# A nanobody against a NIPSNAP domain

How can one binder satisfy acidic side chains, arginines and exposed aromatic rings at once? Charges drawn out of water need partners, while rings favor close nonpolar cover. This is the problem a nanobody faces on the target, a NIPSNAP domain-containing protein from Actinomycetes. All structures and binding effects here are computed, not measured.

Target sequence: MPRTTQLRTYTIREGLLDEWAGKWRDLVVPLRLELGFEIGGAWLDRERSQFIWLISYEGEDTFEEANERYWASPKREALGLDPAEYLVGRDVRVVDPVQ

Starting nanobody: QVQLQESGGGLVQPGGSLRLSCAASGFTFSKYYMSWVRQAPGEGREWVSSISRSGSNTYYADSVKGRFTIARDNVKNTLYLLMDSLKSDDTAVYYCARRDGEGPADEYSYWGQGTQVTVSS

A model of the two together, with the target as the first chain:
């Protein structure tokens, strides 16, 4: 299946931006990589309390199917991390690279 | 075809207790994280609590920690919220929601019609 890249912008509850970023780096990233996702970068916009990142997937199935496997994974449940504690807003866009 | 039906709300005095229930049908309940969300008059939706697919992990907003307990019964396809030590600030319509990953509460695609909780002396 073609490579899919999402630009994700999360608005994080005031005061929790650094905590979210730490948990994302320590818990989310290793599991995403293990499950075949690629992380294109991550950034903080401190003025708007936003966490911005790029995630990609290319495999025999779609990004959506791979993302369902991530959420269904017993390892995801074992992380003990619910983004709802942190996120107050989200924007997700499918983006293409400039060649 | 996804249906969520909340019940158990009511009028209660401060310090009182209520148990909310949510009957789920039209989907495989045990495959989804579930959440309670509340909305007070004139306000946006506020996430209250979530529970993992198996029920082994529970999560709470700071405003309700130590007072509310979320639980699920995957045999009966039912989600619960046990509410103790209720305060006037807990007055809201409470919604049961099926989680669509990491999105915020106002992006949830499937939630019920809600049950009113009113805390007043």
């Amino acid at each position: 299946m073609p490579r899919t890249t999402q630009l994700r912008t999360y608005t994080i509850r005031e005061g929790l931006l650094d905590e979210w970023a730490g948990k994302w780096r320590d818990l989310v990233v290793p599991l995403r990589l293990e499950l075949g996702f690629e992380i294109g970068g991550a950034w903080l916009d401190r003025e708007r309390s936003q966490f911005i990142w790029l995630i990609s997937y290319e495999g025999e199935d779609t990004f959506e199917e791979a993302n369902e496997r991530y959420w269904a994974s017993p390892k995801r449940e074992a992380l003990g991390l619910d983004p709802a504690e942190y996120l107050v807003g989200r924007d997700v866009r499918v983006v293409d690279p400039v060649q | 075809q996804v249906q969520l039906q909340e019940s158990g709300g009511g009028l209660v005095q401060p310090g009182g207790s209520l148990r909310l229930s949510c009957a789920a049908s039209g989907f495989t309940f045990s495959k989804y994280y579930m959440s309670w969300v509340r909305q007070a008059p004139g306000e946006g939706r506020e996430w209250v609590s979530s529970i993992s697919r198996s029920g082994s992990n529970t999560y709470y907003a700071d405003s309700v920690k130590g007072r509310f307990t979320i639980a699920r019964d995957n045999v009966k396809n039912t989600l619960y919220l046990l509410m103790d030590s209720l305060k006037s600030d807990d007055t809201a319509v409470y919604y049961c929601a099926r989680r669509d990953g990491e999105g915020p509460a106002d992006e949830y695609s499937y939630w019920g019609q809600g049950t009113q909780v009113t805390v007043s002396s």

Numbering is sequential along each chain, and every swap is in the binder. Initially, CDR2 serines hydrogen-bond to target Glu77 and Asp82. In CDR3, Arg99 pairs with target Asp82, Glu102 with target Arg8 and Arg32, and Glu107 with target Arg90.

## Around target Glu77 and Asp82

Are arginine 53 to proline, glycine 55 to serine and tyrosine 108 to isoleucine worth keeping? Yes, predicted binding improves, and all three carry forward. Arg53 hydrogen-bonds to the backbone of target Ala72, whereas Pro53 rests against target Glu77, perhaps stiffening CDR2. Positions 55 and 108 make little contact before or after. Binder Tyr59 also gains a hydrogen bond to the backbone of target Leu81, but no single swap can take the credit.

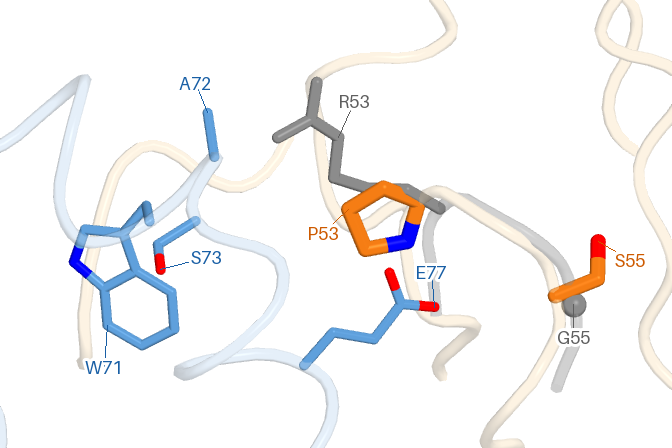
Arginine 53 to proline and glycine 55 to serine near target Ala72 and Glu77, with old side chains gray, new ones orange and target residues blue. Dashes in these pictures mark polar contacts in a single prediction; some don't hold up in repeat predictions, and the text doesn't count them.

Does combining serine 50 to asparagine, arginine 99 to threonine and glycine 103 to threonine enhance binding? No, predicted binding falls sharply, with no reliable pose. Binder Ser50 and Arg99 both engage target Asp82, so that carboxylate may be left poorly compensated.

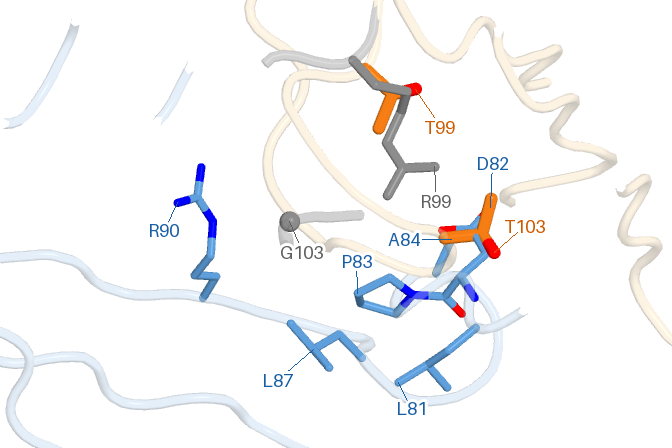
Glycine 103 and arginine 99 to threonine, overlaid on the earlier pose near target Asp82 and Arg90.

Do tyrosine 59 to leucine, glycine 101 to isoleucine and proline 104 to leucine improve on the best design so far? No, they are a predicted step backward. Ile101 meets target Trp71, but Leu59 loses tyrosine's contacts with target Gly80 and Leu81, and Leu104 loses proline's with target Arg90. Binder Ser50 also releases target Asp82. The added nonpolar contact apparently cannot repay these losses.

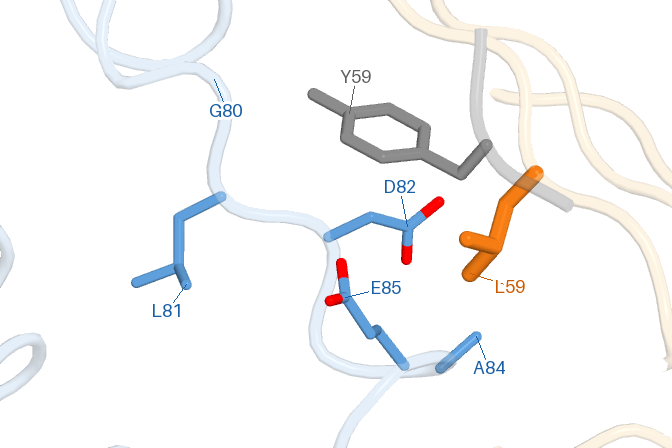
Tyrosine 59 to leucine near target Gly80, Leu81 and Asp82.

## Target Arg8, Trp71 and the flanking acids

Would serine 54 to threonine, tyrosine 59 to arginine and glutamate 102 to lysine be worth adopting? No, predicted binding declines steeply, and the pose is uncertain. Lysine puts positive charge where Glu102 pairs with target Arg8 and Arg32, plausibly turning attraction into repulsion.

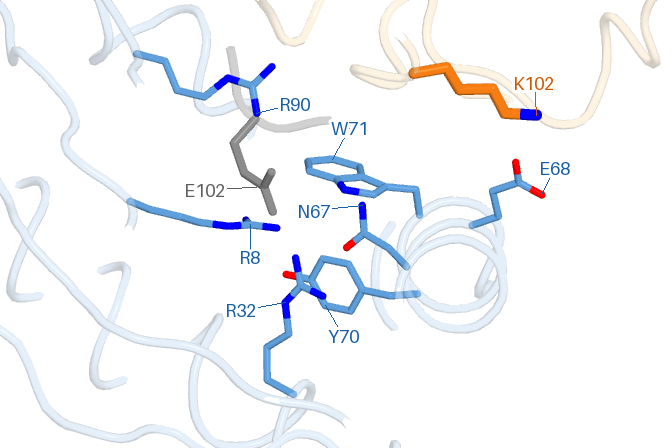
Glutamate 102 to lysine, overlaid on the earlier pose near target Arg8 and Arg32.

Do serine 54 to aspartate, serine 56 to lysine and glutamate 102 to aspartate enhance binding? No, they greatly reduce modelled binding and leave the placement unresolved. Both serines hydrogen-bond to target Glu77, which Asp54 might instead repel.

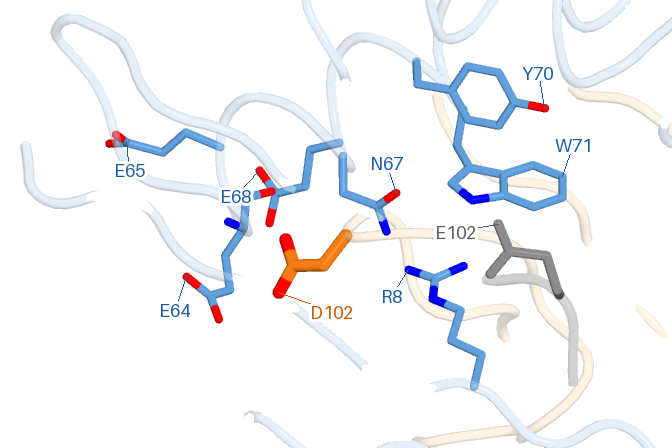
Glutamate 102 to aspartate, overlaid on the earlier pose near target Arg8 and Trp71.

Is a design with tyrosine 33 to tryptophan, tyrosine 59 to glutamine and glutamate 102 to methionine an improvement? No, it is predicted to be far worse, without a dependable pose. Methionine cannot form glutamate's salt bridges, and a larger ring may crowd the spot where CDR1's Tyr33 meets target Trp71.

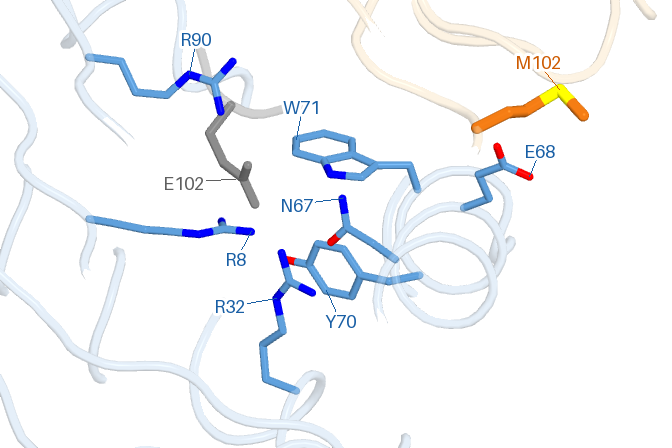
Glutamate 102 to methionine, overlaid on the earlier pose near target Arg8 and Trp71.

Are tyrosine 33 to tryptophan, proline 53 to glycine and glutamate 102 to aspartate worth keeping? No, computed binding drops sharply. Glycine removes the ring lying against target Glu77 and may loosen CDR2, but without a trustworthy pose the cause stays open.

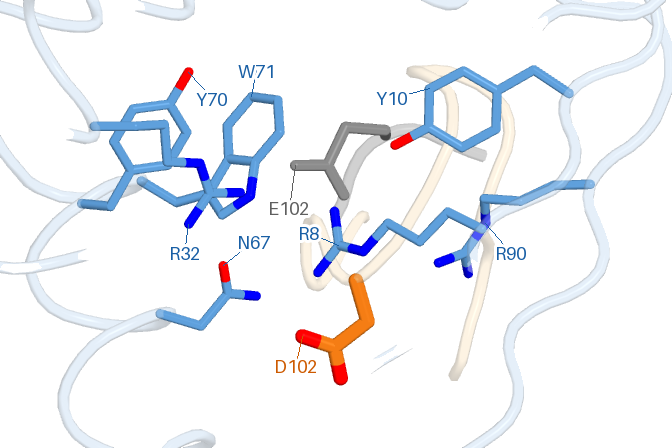
Glutamate 102 to aspartate, overlaid on the earlier pose near target Arg8 and Tyr10.

## The target stretch from Trp71 to Glu85

Do lysine 31 to isoleucine, arginine 99 to glycine and glycine 103 to phenylalanine strengthen binding? No, expected binding is much weaker, and no clear pose emerges. Lys31 and Gly103 only graze the target, so losing Arg99's salt bridge to target Asp82 is a likely contributor, though bulky Phe103 could also interfere.

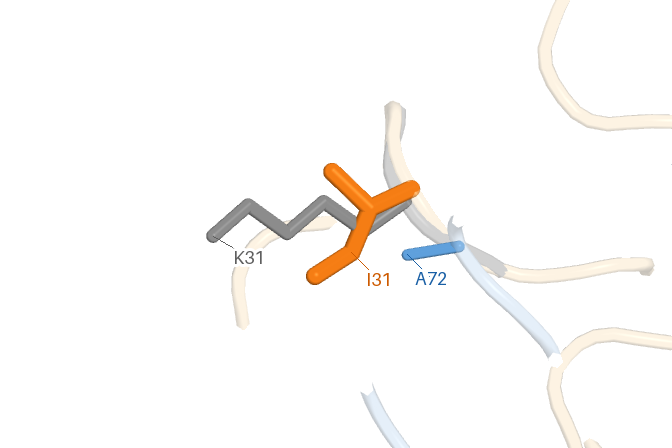
Lysine 31 to isoleucine, overlaid on the earlier pose near target Ala72.

Do tyrosine 32 to asparagine, serine 50 to isoleucine and tyrosine 59 to asparagine beat the best design so far? No, the prediction is worse and the pose doubtful. Isoleucine lacks the hydroxyl that Ser50 offers target Asp82, and asparagine probably cannot match Tyr59's reach across target Gly80, Leu81, Asp82 and Glu85.

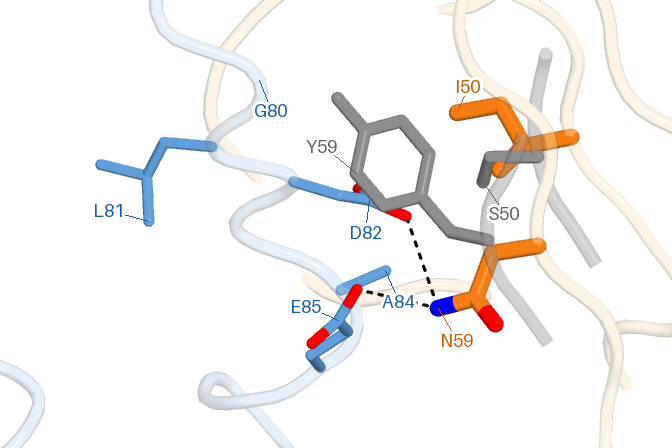
Tyrosine 59 to asparagine and serine 50 to isoleucine near target Asp82 and Glu85.

Would proline 53 to serine, serine 56 to lysine and glutamate 102 to aspartate be worth adopting? No, predicted binding declines greatly, with no settled arrangement. Pro53 and Ser56 both contact target Glu77, so their replacements may disturb the loop's hold on it.

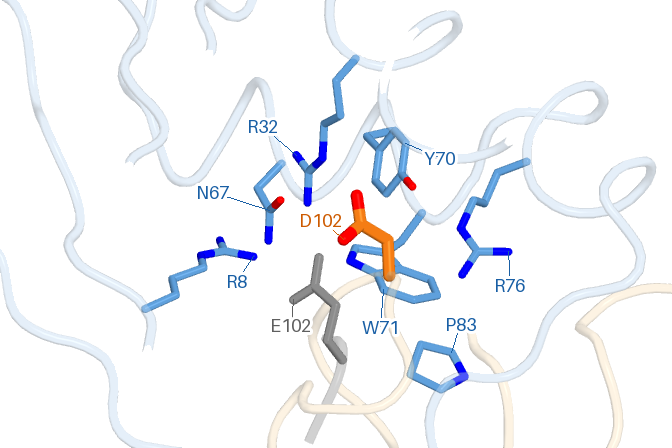
Glutamate 102 to aspartate, overlaid on the earlier pose near target Arg8 and Pro83.

Does combining serine 54 to aspartate, serine 56 to lysine and asparagine 57 to lysine enhance binding? No, modelled binding falls steeply, and the pose is unreliable. All three sit in CDR2 beside target Glu77, suggesting that this mix of charges poorly replaces short, well-placed hydrogen-bond donors.

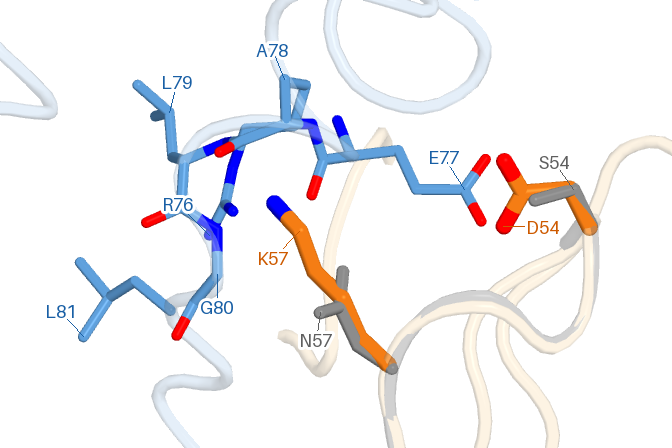
Asparagine 57 to lysine and serine 54 to aspartate, overlaid on the earlier pose near target Glu77 and Gly80.

## CDR3 and its CDR2 neighbors

Are serine 54 to isoleucine, glycine 103 to alanine and glutamate 107 to lysine an improvement? No, they are a large predicted setback, with uncertain placement. Ile54 has no hydroxyl for target Glu77, and Lys107 may repel target Arg90, which Glu107 contacts.

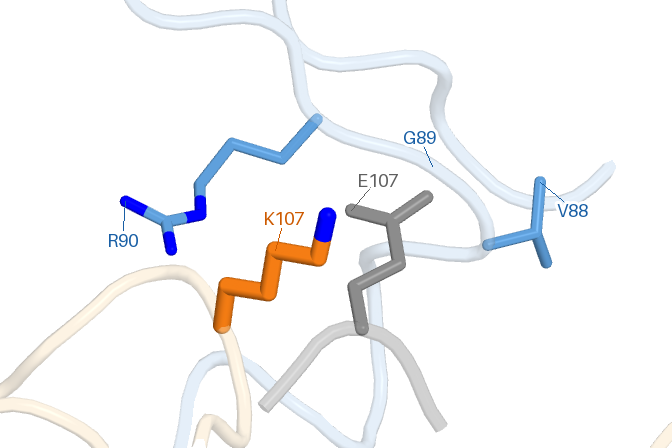
Glutamate 107 to lysine, overlaid on the earlier pose near target Arg90.

Are serine 56 to lysine, arginine 99 to tyrosine and glutamate 102 to tryptophan worth keeping? No, computed binding is far poorer, and no convincing pose remains. Neutral rings cannot reproduce the salt bridges to target Asp82, Arg8 and Arg32, which likely contributes.

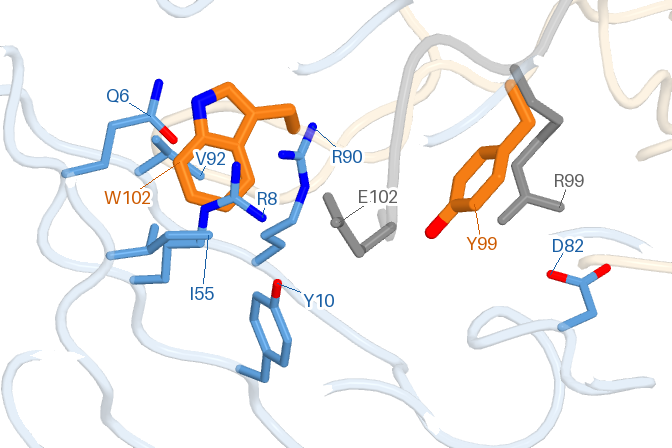
Glutamate 102 to tryptophan and arginine 99 to tyrosine, overlaid on the earlier pose near target Arg8 and Asp82.

Do tyrosine 59 to arginine, arginine 99 to serine and glutamate 107 to glutamine enhance binding? No, they greatly reduce predicted binding and leave the pose in doubt. Target Asp82 loses both its aromatic neighbor and its original charge partner, and Arg59 apparently cannot compensate.

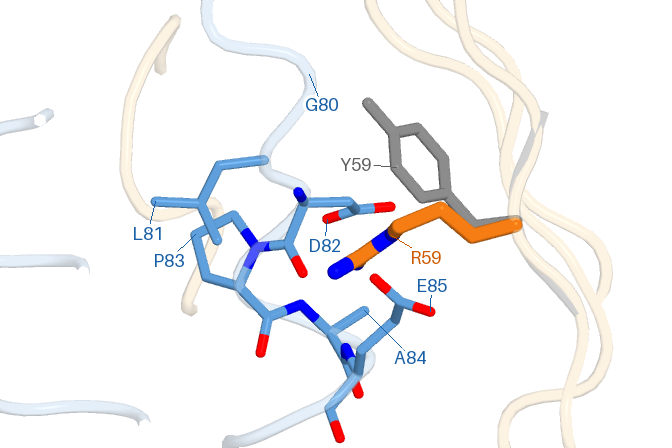
Tyrosine 59 to arginine, overlaid on the earlier pose near target Asp82 and Glu85.

Do glutamate 102 to aspartate, glycine 103 to alanine and isoleucine 108 to tyrosine improve on the best design so far? Yes, the predicted gain is large, and all three carry forward. Asp102 keeps the salt bridge to target Arg8, trades target Arg32 for Arg90 and adds a hydrogen bond to target Tyr10. Ala103, like glycine, only brushes target Arg90, and neither residue at 108 makes lasting contact. The shorter acid may fit better, but it also appears in much poorer designs that alter CDR2, and no design isolates its effect.

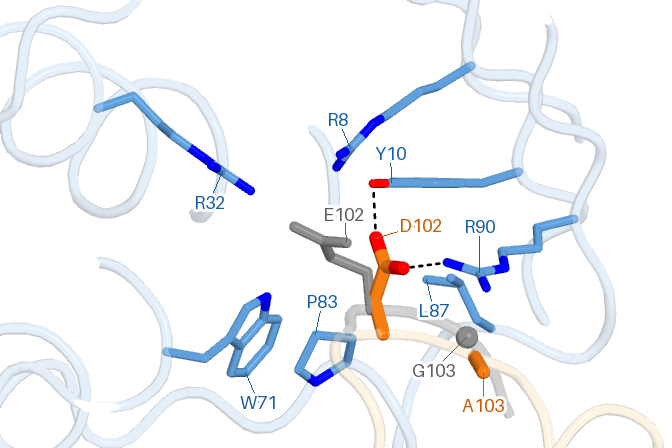
Glutamate 102 to aspartate and glycine 103 to alanine near target Arg8, Tyr10 and Arg90.

Would proline 53 to glycine, serine 56 to lysine and aspartate 106 to isoleucine be worth adopting? No, predicted binding declines sharply, without a credible pose. Asp106 has no stable target contact, so suspicion falls on disturbing Pro53 and Ser56 beside target Glu77, although CDR3's shape could also change.

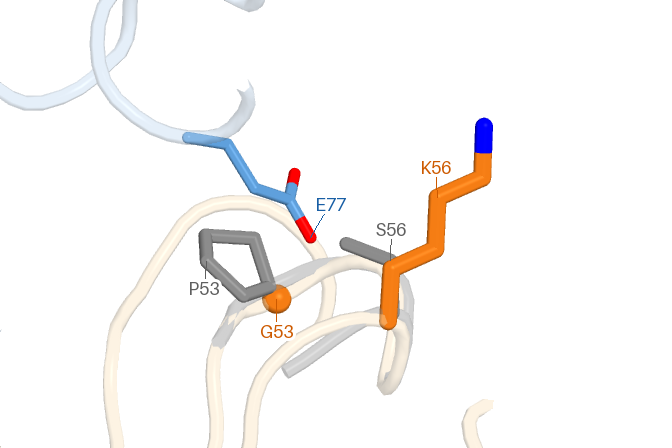
Serine 56 to lysine and proline 53 to glycine, overlaid on the earlier pose near target Glu77.

## The whole interface

The best design overall differs from the start by Pro53, Ser55, Asp102 and Ala103. It is predicted to bind far better, with moderate confidence in its modelled interface.

Final sequence: QVQLQESGGGLVQPGGSLRLSCAASGFTFSKYYMSWVRQAPGEGREWVSSISPSSSNTYYADSVKGRFTIARDNVKNTLYLLMDSLKSDDTAVYYCARRDGDAPADEYSYWGQGTQVTVSS

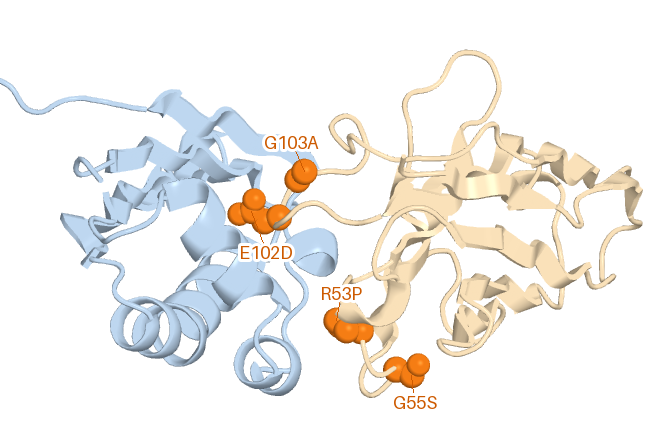
The final complex, with the target pale blue, the binder pale orange and side chains that differ from the start as orange spheres.

The predictions favor a binder that matches each charged patch locally. Small hydroxyls at binder positions 52, 54 and 56, beside Pro53, surround target Glu77. Binder Ser50 and Arg99 satisfy target Asp82, while the rings of Tyr59 and framework Trp47 cover the adjoining surface. Binder Tyr33 meets target Trp71, and acids at 102 and 107, with Pro104 between them, serve the patch around target Arg8 and Arg90.

The predictions disfavor designs that remove Arg99, replace Tyr59, abandon the acid at 102 or 107, or put bulky or charged residues in place of the CDR2 serines. Because the swaps come in groups, these preferences are inferences from recurring patterns.